How can a small protein grip a surface where oily side chains lie among charged ones, beside a strand whose backbone needs hydrogen-bond partners? That is the problem posed by this site on a LuxR-family transcriptional regulator from Bifidobacterium. The binder has 66 residues and meets it with two strands, a helix and their loops. Every structure here is computed, and each effect on binding comes from a calculation rather than an experiment.

Target sequence: MVWAVDDGLQAIRAACGEDRQLAVPDVLMADMSMELIPGKTVIRRIRRVDDTMALLAMTSFSRDAFGDIAAQAGAQGIVDKNDERDIATGLRCVADGGMYGPYGFESANLAGFRIASSRLTWDETVSDRELQVMDLVAEGLTDDAIARRLAITPATVRKHMQSAMRKLHFDNRVQAVLRWRGLDIGQW

Starting binder: SNPYVVPVKVLIFWNDGLLKVELDIPYADSPFGLDSPEFKKLEADIRAAFALQKKLGEEEEAARRQ

Backbone model:
């Protein structure tokens, strides 16, 4: 049986058991290059609070582009989105508790412990909504576009941005984007 | 139900949307490998799920342009 859900926040809540209307999955597959919320962010946010769910990254690009990133975020493997045999093999592997690929993937338990023990300041101090806003800012959306995507007002978007920047000691929006994307790397 | 196959709830986060699908996964101690009918069915079910997601994305894109 297949059906679609409406947005990435609802999916994260469902995967973390926060949406009582959606059952928690055994495996979550995340495309590493999504526009609204990057796959690494989805994977890491789930792994921060769940150390049992299998998380499988997928990509249309070279696995070398995303393999290490997916492993760092707490996934158990990575597959080629355009190769059904690779997907099926990877799903079977991670559903059975294995790791699929060479990129330093860890078990869900070990990745969960590592990420839960992390002292990443921006991950540990900002709210889920602030994280969501920061993800969209880093993708280049305007405050108005973010407001439409999240079904909130632009004033609320600015409030979340200001709060996140204050908590994380960002001096300006450009620095915030660079630090958030990991391009100015002190935080990994 | 087939005792060599386990239903697995999969959530696919793709193209800024989500699919929830239940896939029958033949586990590693099955007597057949990647060419077994059970594994071929899994491949086909994955193909169908991704085709549905692609079609829904194309319909959304077409509606937005019109």

Each mutant carries edits to the binder and is compared with the baseline, the best design so far.

Ile46, on the binder's helix, rests against target Ile87, Ala88 and Leu91. What does Ile46→Val do?

Computed binding stays about level, and the starting design remains the baseline. Valine loses target Leu91 but keeps the other two partners, which apparently provide enough nonpolar contact.

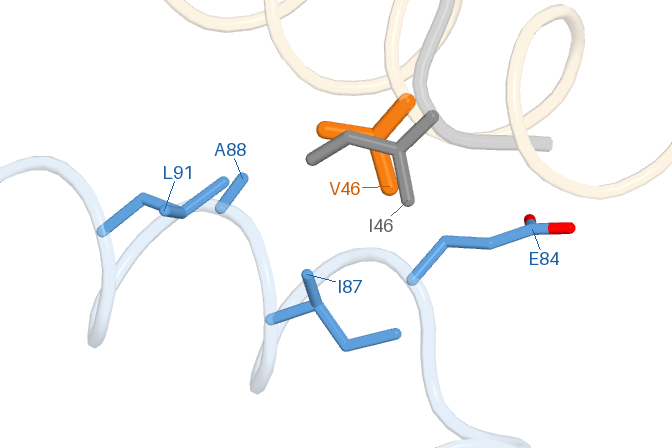
Ile46→Val, with the old side chain gray, the new one orange, and target Glu84, Ile87, Ala88 and Leu91 blue. In every panel, a dashed line is a polar contact in that particular model; the text follows the consensus of the predictions, so the two can differ.

In the binder's strands, Lys9 pairs with the backbone of target Asp26 and Val27, and Leu18 touches target Val5 and Ala11. Helical Phe39 covers target Ala88, Thr89 and Arg92. What follows from Lys9→Trp, Leu18→Trp and Phe39→Val?

The mutant is less likely to bind, by the model. Both tryptophans preserve the backbone bonds and add contacts, but Val39 only grazes target Arg92. Lost helix packing is a plausible cause, though the edits are not separated.

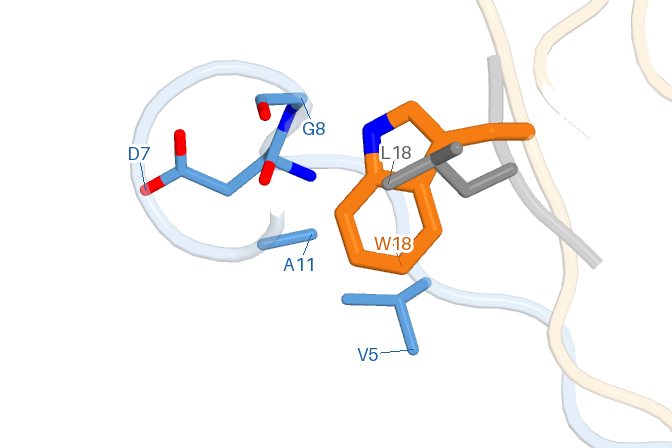
Leu18→Trp beside target Val5, Asp7, Gly8 and Ala11.

Binder Val10, on the first strand, meets target Met29 and Leu91, while helical Glu43 forms a salt bridge with target Arg85. How do Val10→His and Glu43→Gln fare?

Computed binding falls sharply, and no reliable pose emerges. Histidine may be too polar for its oily neighbors, and glutamine gives up a charge pair; either could contribute.

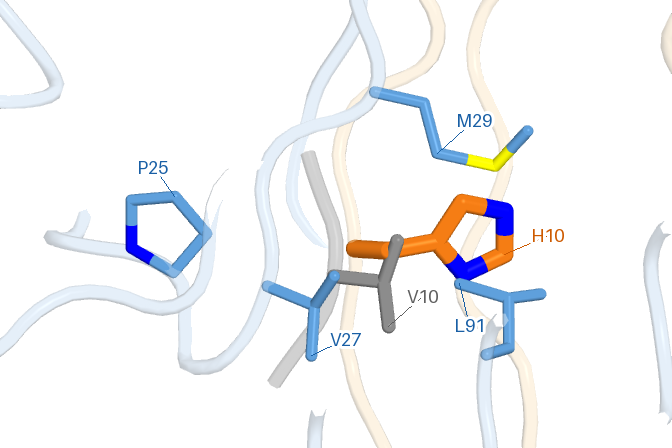
Val10→His with target Pro25, Val27, Met29 and Leu91.

What about Leu11→Arg, Leu18→Phe and Lys20→Arg? All three original residues pair with target backbone, and they touch target Pro25 and Leu28, Val5 and Ala11, and Trp3, respectively.

By the model, this mutant is far less likely to bind, and its placement is uncertain. Forcing a charge into the nonpolar surroundings of binder position 11 is the likeliest problem, although the other edits cannot be cleared.

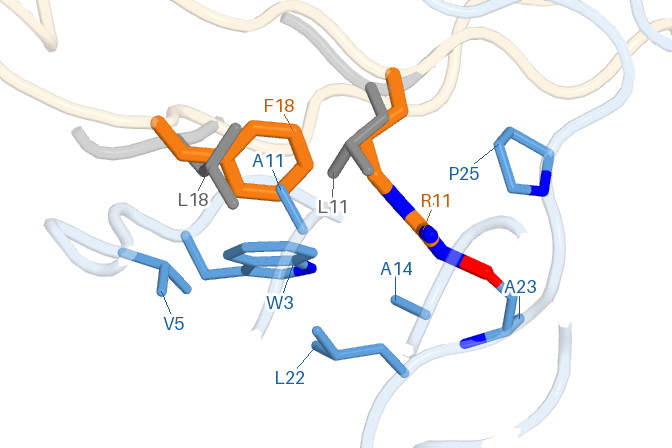
Leu11→Arg and Leu18→Phe with target Trp3, Val5, Ala11 and Pro25.

Binder Leu23, on the second strand, just brushes target Leu91, and helical Lys40 sits near the like charge of target Arg85. What happens with Leu23→His and Lys40→Ile?

Computed binding drops steeply, leaving no dependable pose. The sparse original contacts do not explain this; perhaps the edits disturb the binder's own fold.

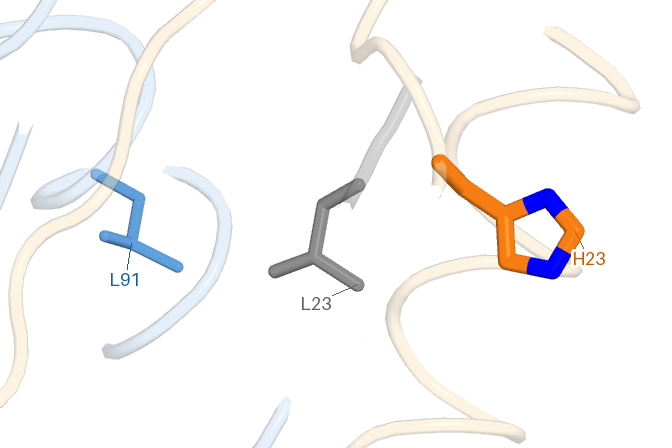
Leu23→His near target Leu91, with the mutant overlaid on the earlier pose.

Binder Val10 touches target Met29 and Leu91, Leu18 touches target Val5 and Ala11, and helical Arg47 forms a salt bridge with target Glu84. How does the model judge Val10→Ser, Leu18→Met and Arg47→Met?

It finds binding much less likely and cannot settle on a complex. Both mutants with a polar residue at position 10 fare badly, suggesting a need for nonpolar packing, but the lost charge pair may also matter.

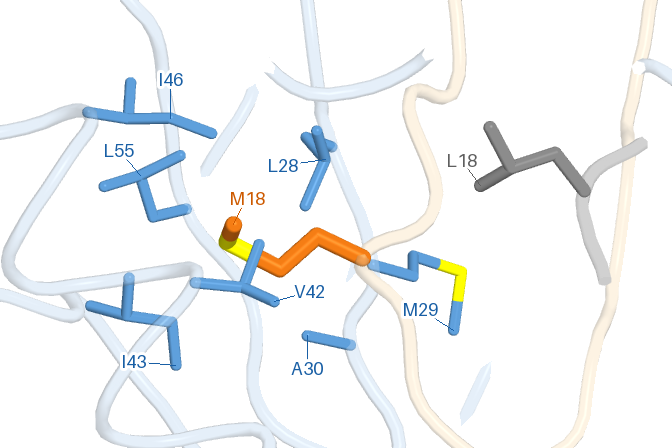
Leu18→Met overlaid on the earlier pose, with target Leu28, Met29, Ala30 and Val42.

Binder loop residue Leu34 and helical Glu43 both contact target Arg85, while Phe39 spans target Ala88, Thr89 and Arg92. What comes of Leu34→Pro, Phe39→Leu and Glu43→Arg?

Computed binding hardly moves, so the baseline stands. Leu39 retains target Arg92, and Arg43 lies against target Glu84 and Arg85, the latter losing its salt bridges. New hydrogen bonds from binder Tyr27 and Ser30 to target Arg92 may compensate.

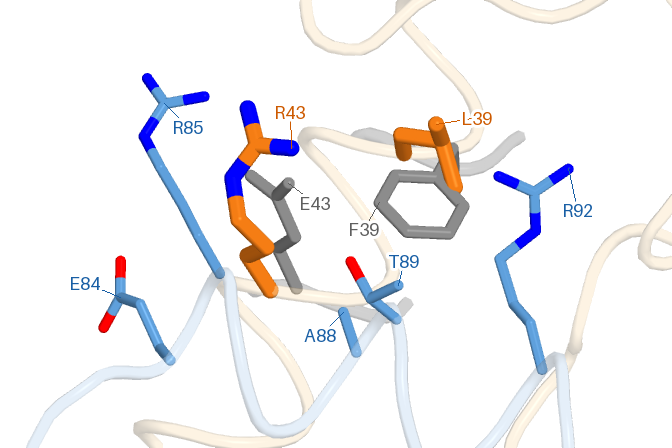
Glu43→Arg and Phe39→Leu with target Glu84, Arg85, Ala88, Thr89 and Arg92.

Ile12, on the binder's first strand, makes only glancing contact with target Met29 and Met58. What is the effect of Ile12→Gln alone?

Computed binding goes down a long way, with no trustworthy pose. Such light contact cannot readily account for it. Isoleucine favors strands and buries well, so it may hold this part of the binder in shape.

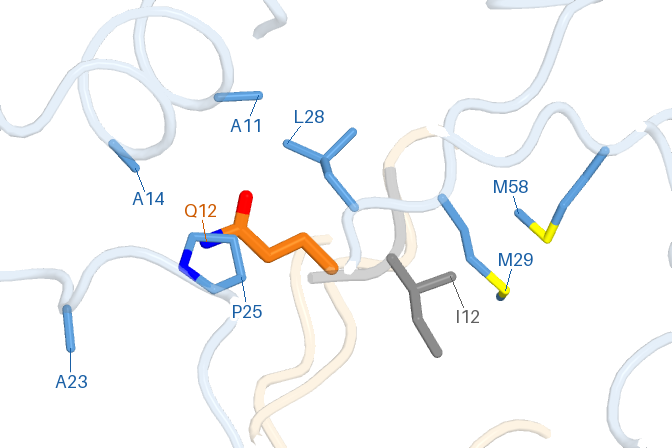
Ile12→Gln with target Leu28, Met29 and Met58.

Binder Phe13, on the first strand, sits among target Gly8, Ala30, Met34 and Val42. Loop residue Ala28 skims target Arg92, and Phe39 covers target Ala88, Thr89 and Arg92. What do Phe13→Leu, Ala28→Val and Phe39→Met do together?

Computed binding goes up, and this mutant becomes the baseline. Leu13 trades target Ala30 for Asp7 and Ala11, and Met39 keeps target Ala88 and Arg92. Val28 meets target Arg92 and Asp96, hydrogen-bonding to the latter through its backbone. A better fit by more flexible side chains may help, but no edit is tested alone.

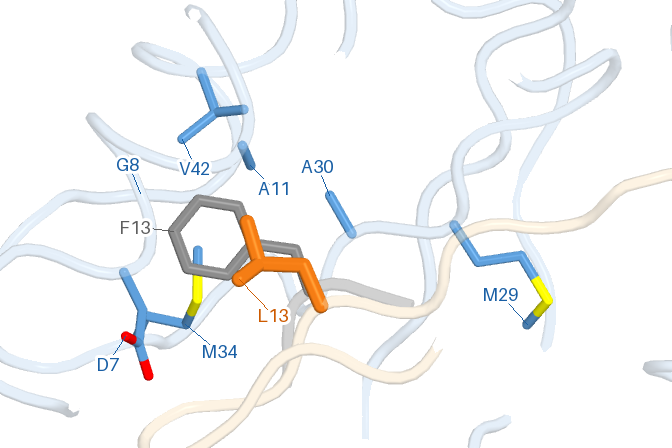
Phe13→Leu among target Asp7, Gly8, Ala11, Ala30, Met34 and Val42.

Binder Val6, on the first strand, has no steady partner, and helical Glu60 leans on target Trp3. How do Val6→Arg and Glu60→Arg compare with the baseline?

The mutant is more likely to bind, by the model, and both edits are carried forward. Arg6 forms a salt bridge with target Asp96 and a hydrogen bond to the backbone of Ala95, while Arg60 only brushes target Val5 and Asp6. Positive charge probably suits these acidic patches.

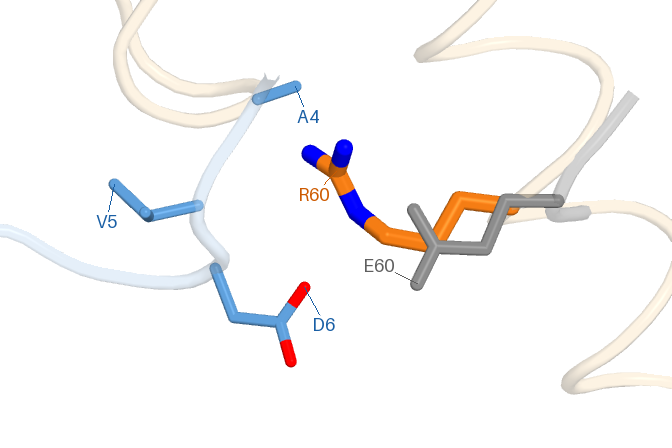
Glu60→Arg near target Ala4, Val5 and Asp6, with the old binder overlaid on the new pose.

Binder Leu13 now contacts target Ala11, Met34 and Val42, and helical Leu42 rests on target Ala88. What results from Leu13→Val and Leu42→Glu?

Computed binding plunges. The pose shifts: Val13 loses target Val42, Glu42 finds no steady partner, and binder Arg6 swaps target Asp96 for Asp26. A charge on the helix's oily face, a shorter side chain at 13, or both may unseat the binder.

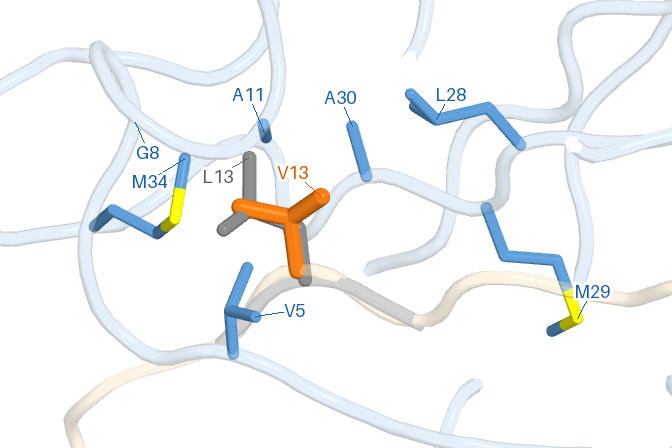
Leu13→Val with target Val5, Ala11, Leu28 and Met34.

Binder Lys9 bonds through its backbone to target Asp26 and Val27, as loop residue Phe32 does to target Arg92. Gly17, on the second strand, grazes target Val5. Where do Lys9→Tyr, Gly17→Leu and Phe32→Arg lead?

Binding is about as likely as before, by the model, and the edits are dropped. Tyr9 keeps the backbone bonds, which need no particular side chain. Leu17 reaches target Ala4, possibly offsetting the contact lost at binder position 32.

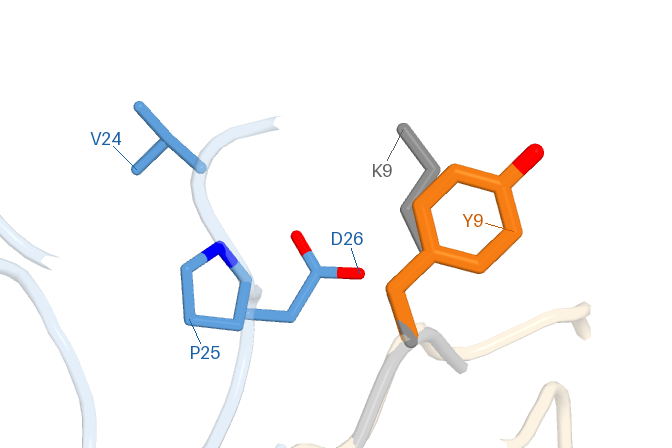
Lys9→Tyr beside target Val24, Pro25 and Asp26.

In the binder's strands, Leu11 lies against target Pro25 and Leu28, and Leu19 against target Val2. Do Leu11→Val and Leu19→Met change anything?

Computed binding is essentially unchanged, as is the baseline. Val11 keeps the same partners and backbone bonds. Met19 has no lasting contact, suggesting that target Val2 contributes little here.

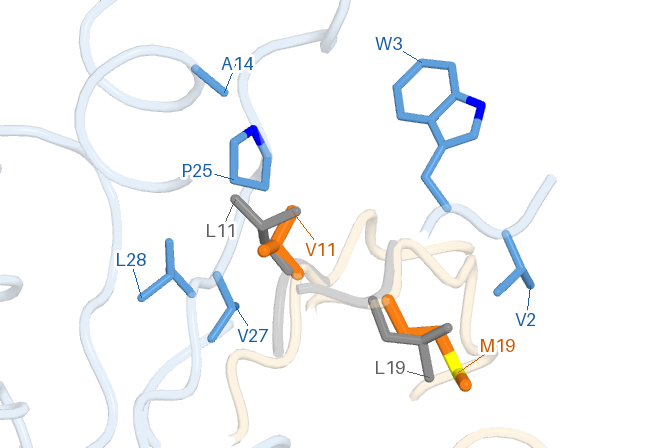
Leu11→Val and Leu19→Met with target Val2, Trp3, Pro25 and Leu28.

Binder Val28 touches target Arg92 and Asp96, Met39 touches target Ala88 and Arg92, and Arg60 skims target Val5 and Asp6. What of Val28→Tyr, Met39→Val and Arg60→His?

Computed binding goes down. Tyr28 adds target Cys93, but His60 has no stable partner and Val39 scarcely reaches target Arg92. Both mutants carrying Val39 lose ground, hinting that valine is too short there, though each has other edits.

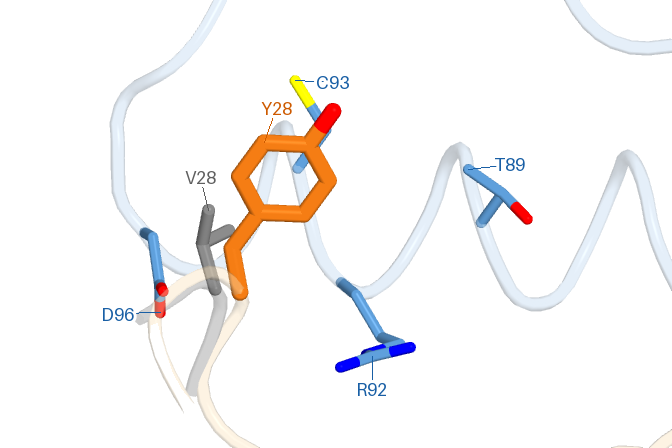
Val28→Tyr with target Thr89, Arg92, Cys93 and Asp96.

With binder Val28 lying against target Arg92 and Asp96, what does the single reversal Val28→Ala do?

Computed binding holds steady, and the baseline keeps valine. Alanine loses the packing against target Arg92 but retains the backbone hydrogen bond to Asp96. The earlier gain from three edits therefore probably owes more to binder Leu13, Met39 or both.

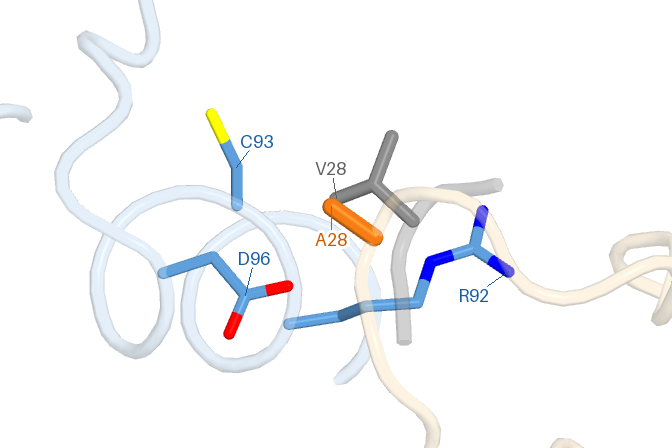
Val28→Ala beside target Arg92, Cys93 and Asp96.

Binder Val8, on the first strand, contacts target Asp26 and Ala95, and Ile46 contacts target Ile87, Ala88 and Leu91. How do Val8→Lys and Ile46→Arg turn out?

The model makes binding far less likely and gives no clear pose. Position 46 tolerates valine, but its oily patch probably cannot accommodate a long, charged arginine. Lys8 may share the blame.

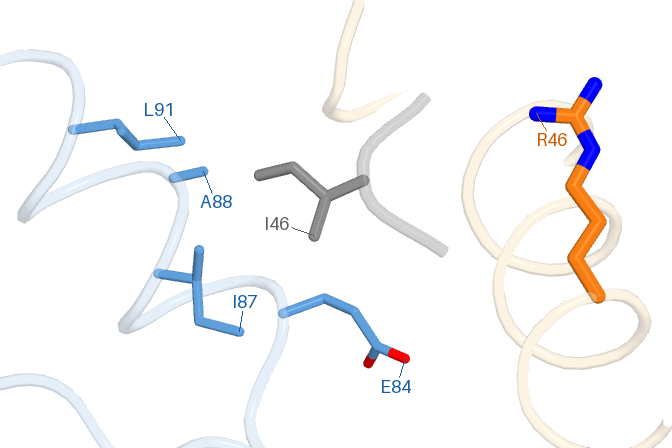
Ile46→Arg overlaid on the earlier pose, with target Glu84, Ile87, Ala88 and Leu91.

Trp14 ends the binder's first strand and presses against target Asp31, Met58 and Lys81. What does Trp14→Ser bring?

Computed binding rises, making this mutant the baseline. Serine hardly touches those residues, but binder Leu13 gains target Asp7 and binder Leu18 gains target Asp7 and Gln10, each giving up another contact. Removing the bulky ring may let the strands settle more favorably.

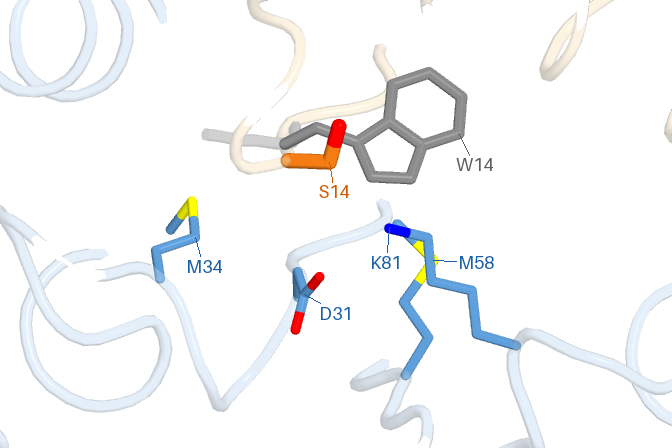
Trp14→Ser with target Asp31, Met34, Met58 and Lys81.

Binder Leu11 now nestles among target Ala11, Pro25 and Leu28. How does Leu11→Met compare?

Computed binding is much the same, so leucine stays. Methionine keeps target Pro25, Leu28 and the backbone pairing, consistent with a position that accepts several nonpolar shapes.

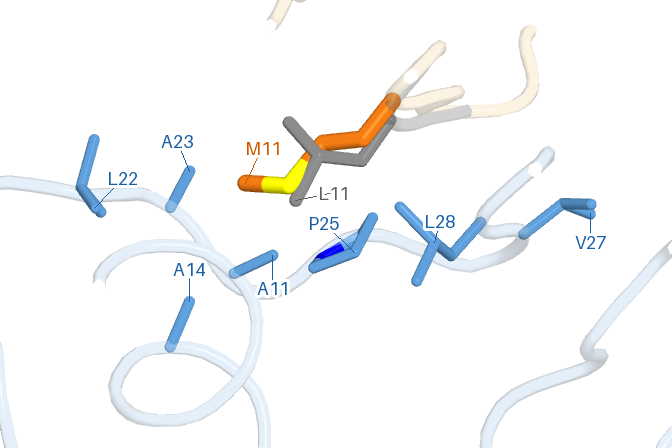
Leu11→Met among target Ala11, Pro25, Val27 and Leu28.

The best design overall carries Val6→Arg, Phe13→Leu, Trp14→Ser, Ala28→Val, Phe39→Met and Glu60→Arg. By the model, it is far more likely to bind than the start, and its interface is predicted with confidence.

Final binder: SNPYVRPVKVLILSNDGLLKVELDIPYVDSPFGLDSPEMKKLEADIRAAFALQKKLGEEREAARRQ

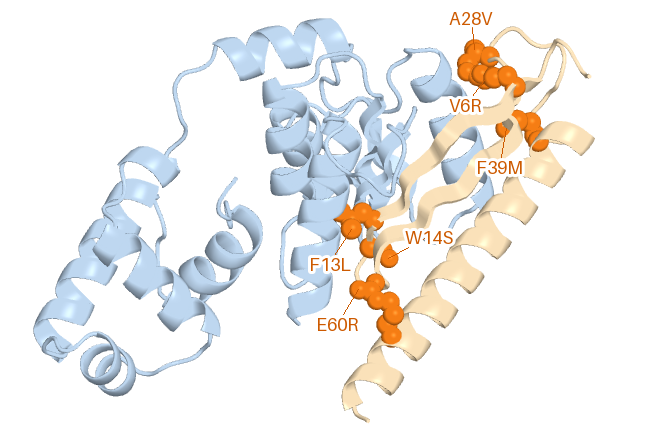
The final complex, with the target pale blue, the binder pale orange, and side chains that differ from the start as orange spheres.

What, then, does this target want? The predictions favor a binder strand whose positions 9, 11 and 13 pair with the target backbone between Asp26 and Asp31. They favor nonpolar side chains at binder positions 8 and 10 through 13, with leucine at 13, and serine over tryptophan at 14. On the binder's helix, nonpolar residues at 39, 42, 46 and 50 cover the target from Ile87 to Arg92, with something longer than valine preferred at 39. Around this core, the favored design pairs charges: binder Arg6, Asp35, Arg47 and Arg60 meet target Asp96, Arg85, Glu84 and Asp7, respectively.

The predictions argue against polar or charged replacements at binder positions 8, 10, 11, 12, 23, 42 and 46. Only at position 12 is that penalty shown by a single edit, but every large fall in computed binding involves at least one such replacement.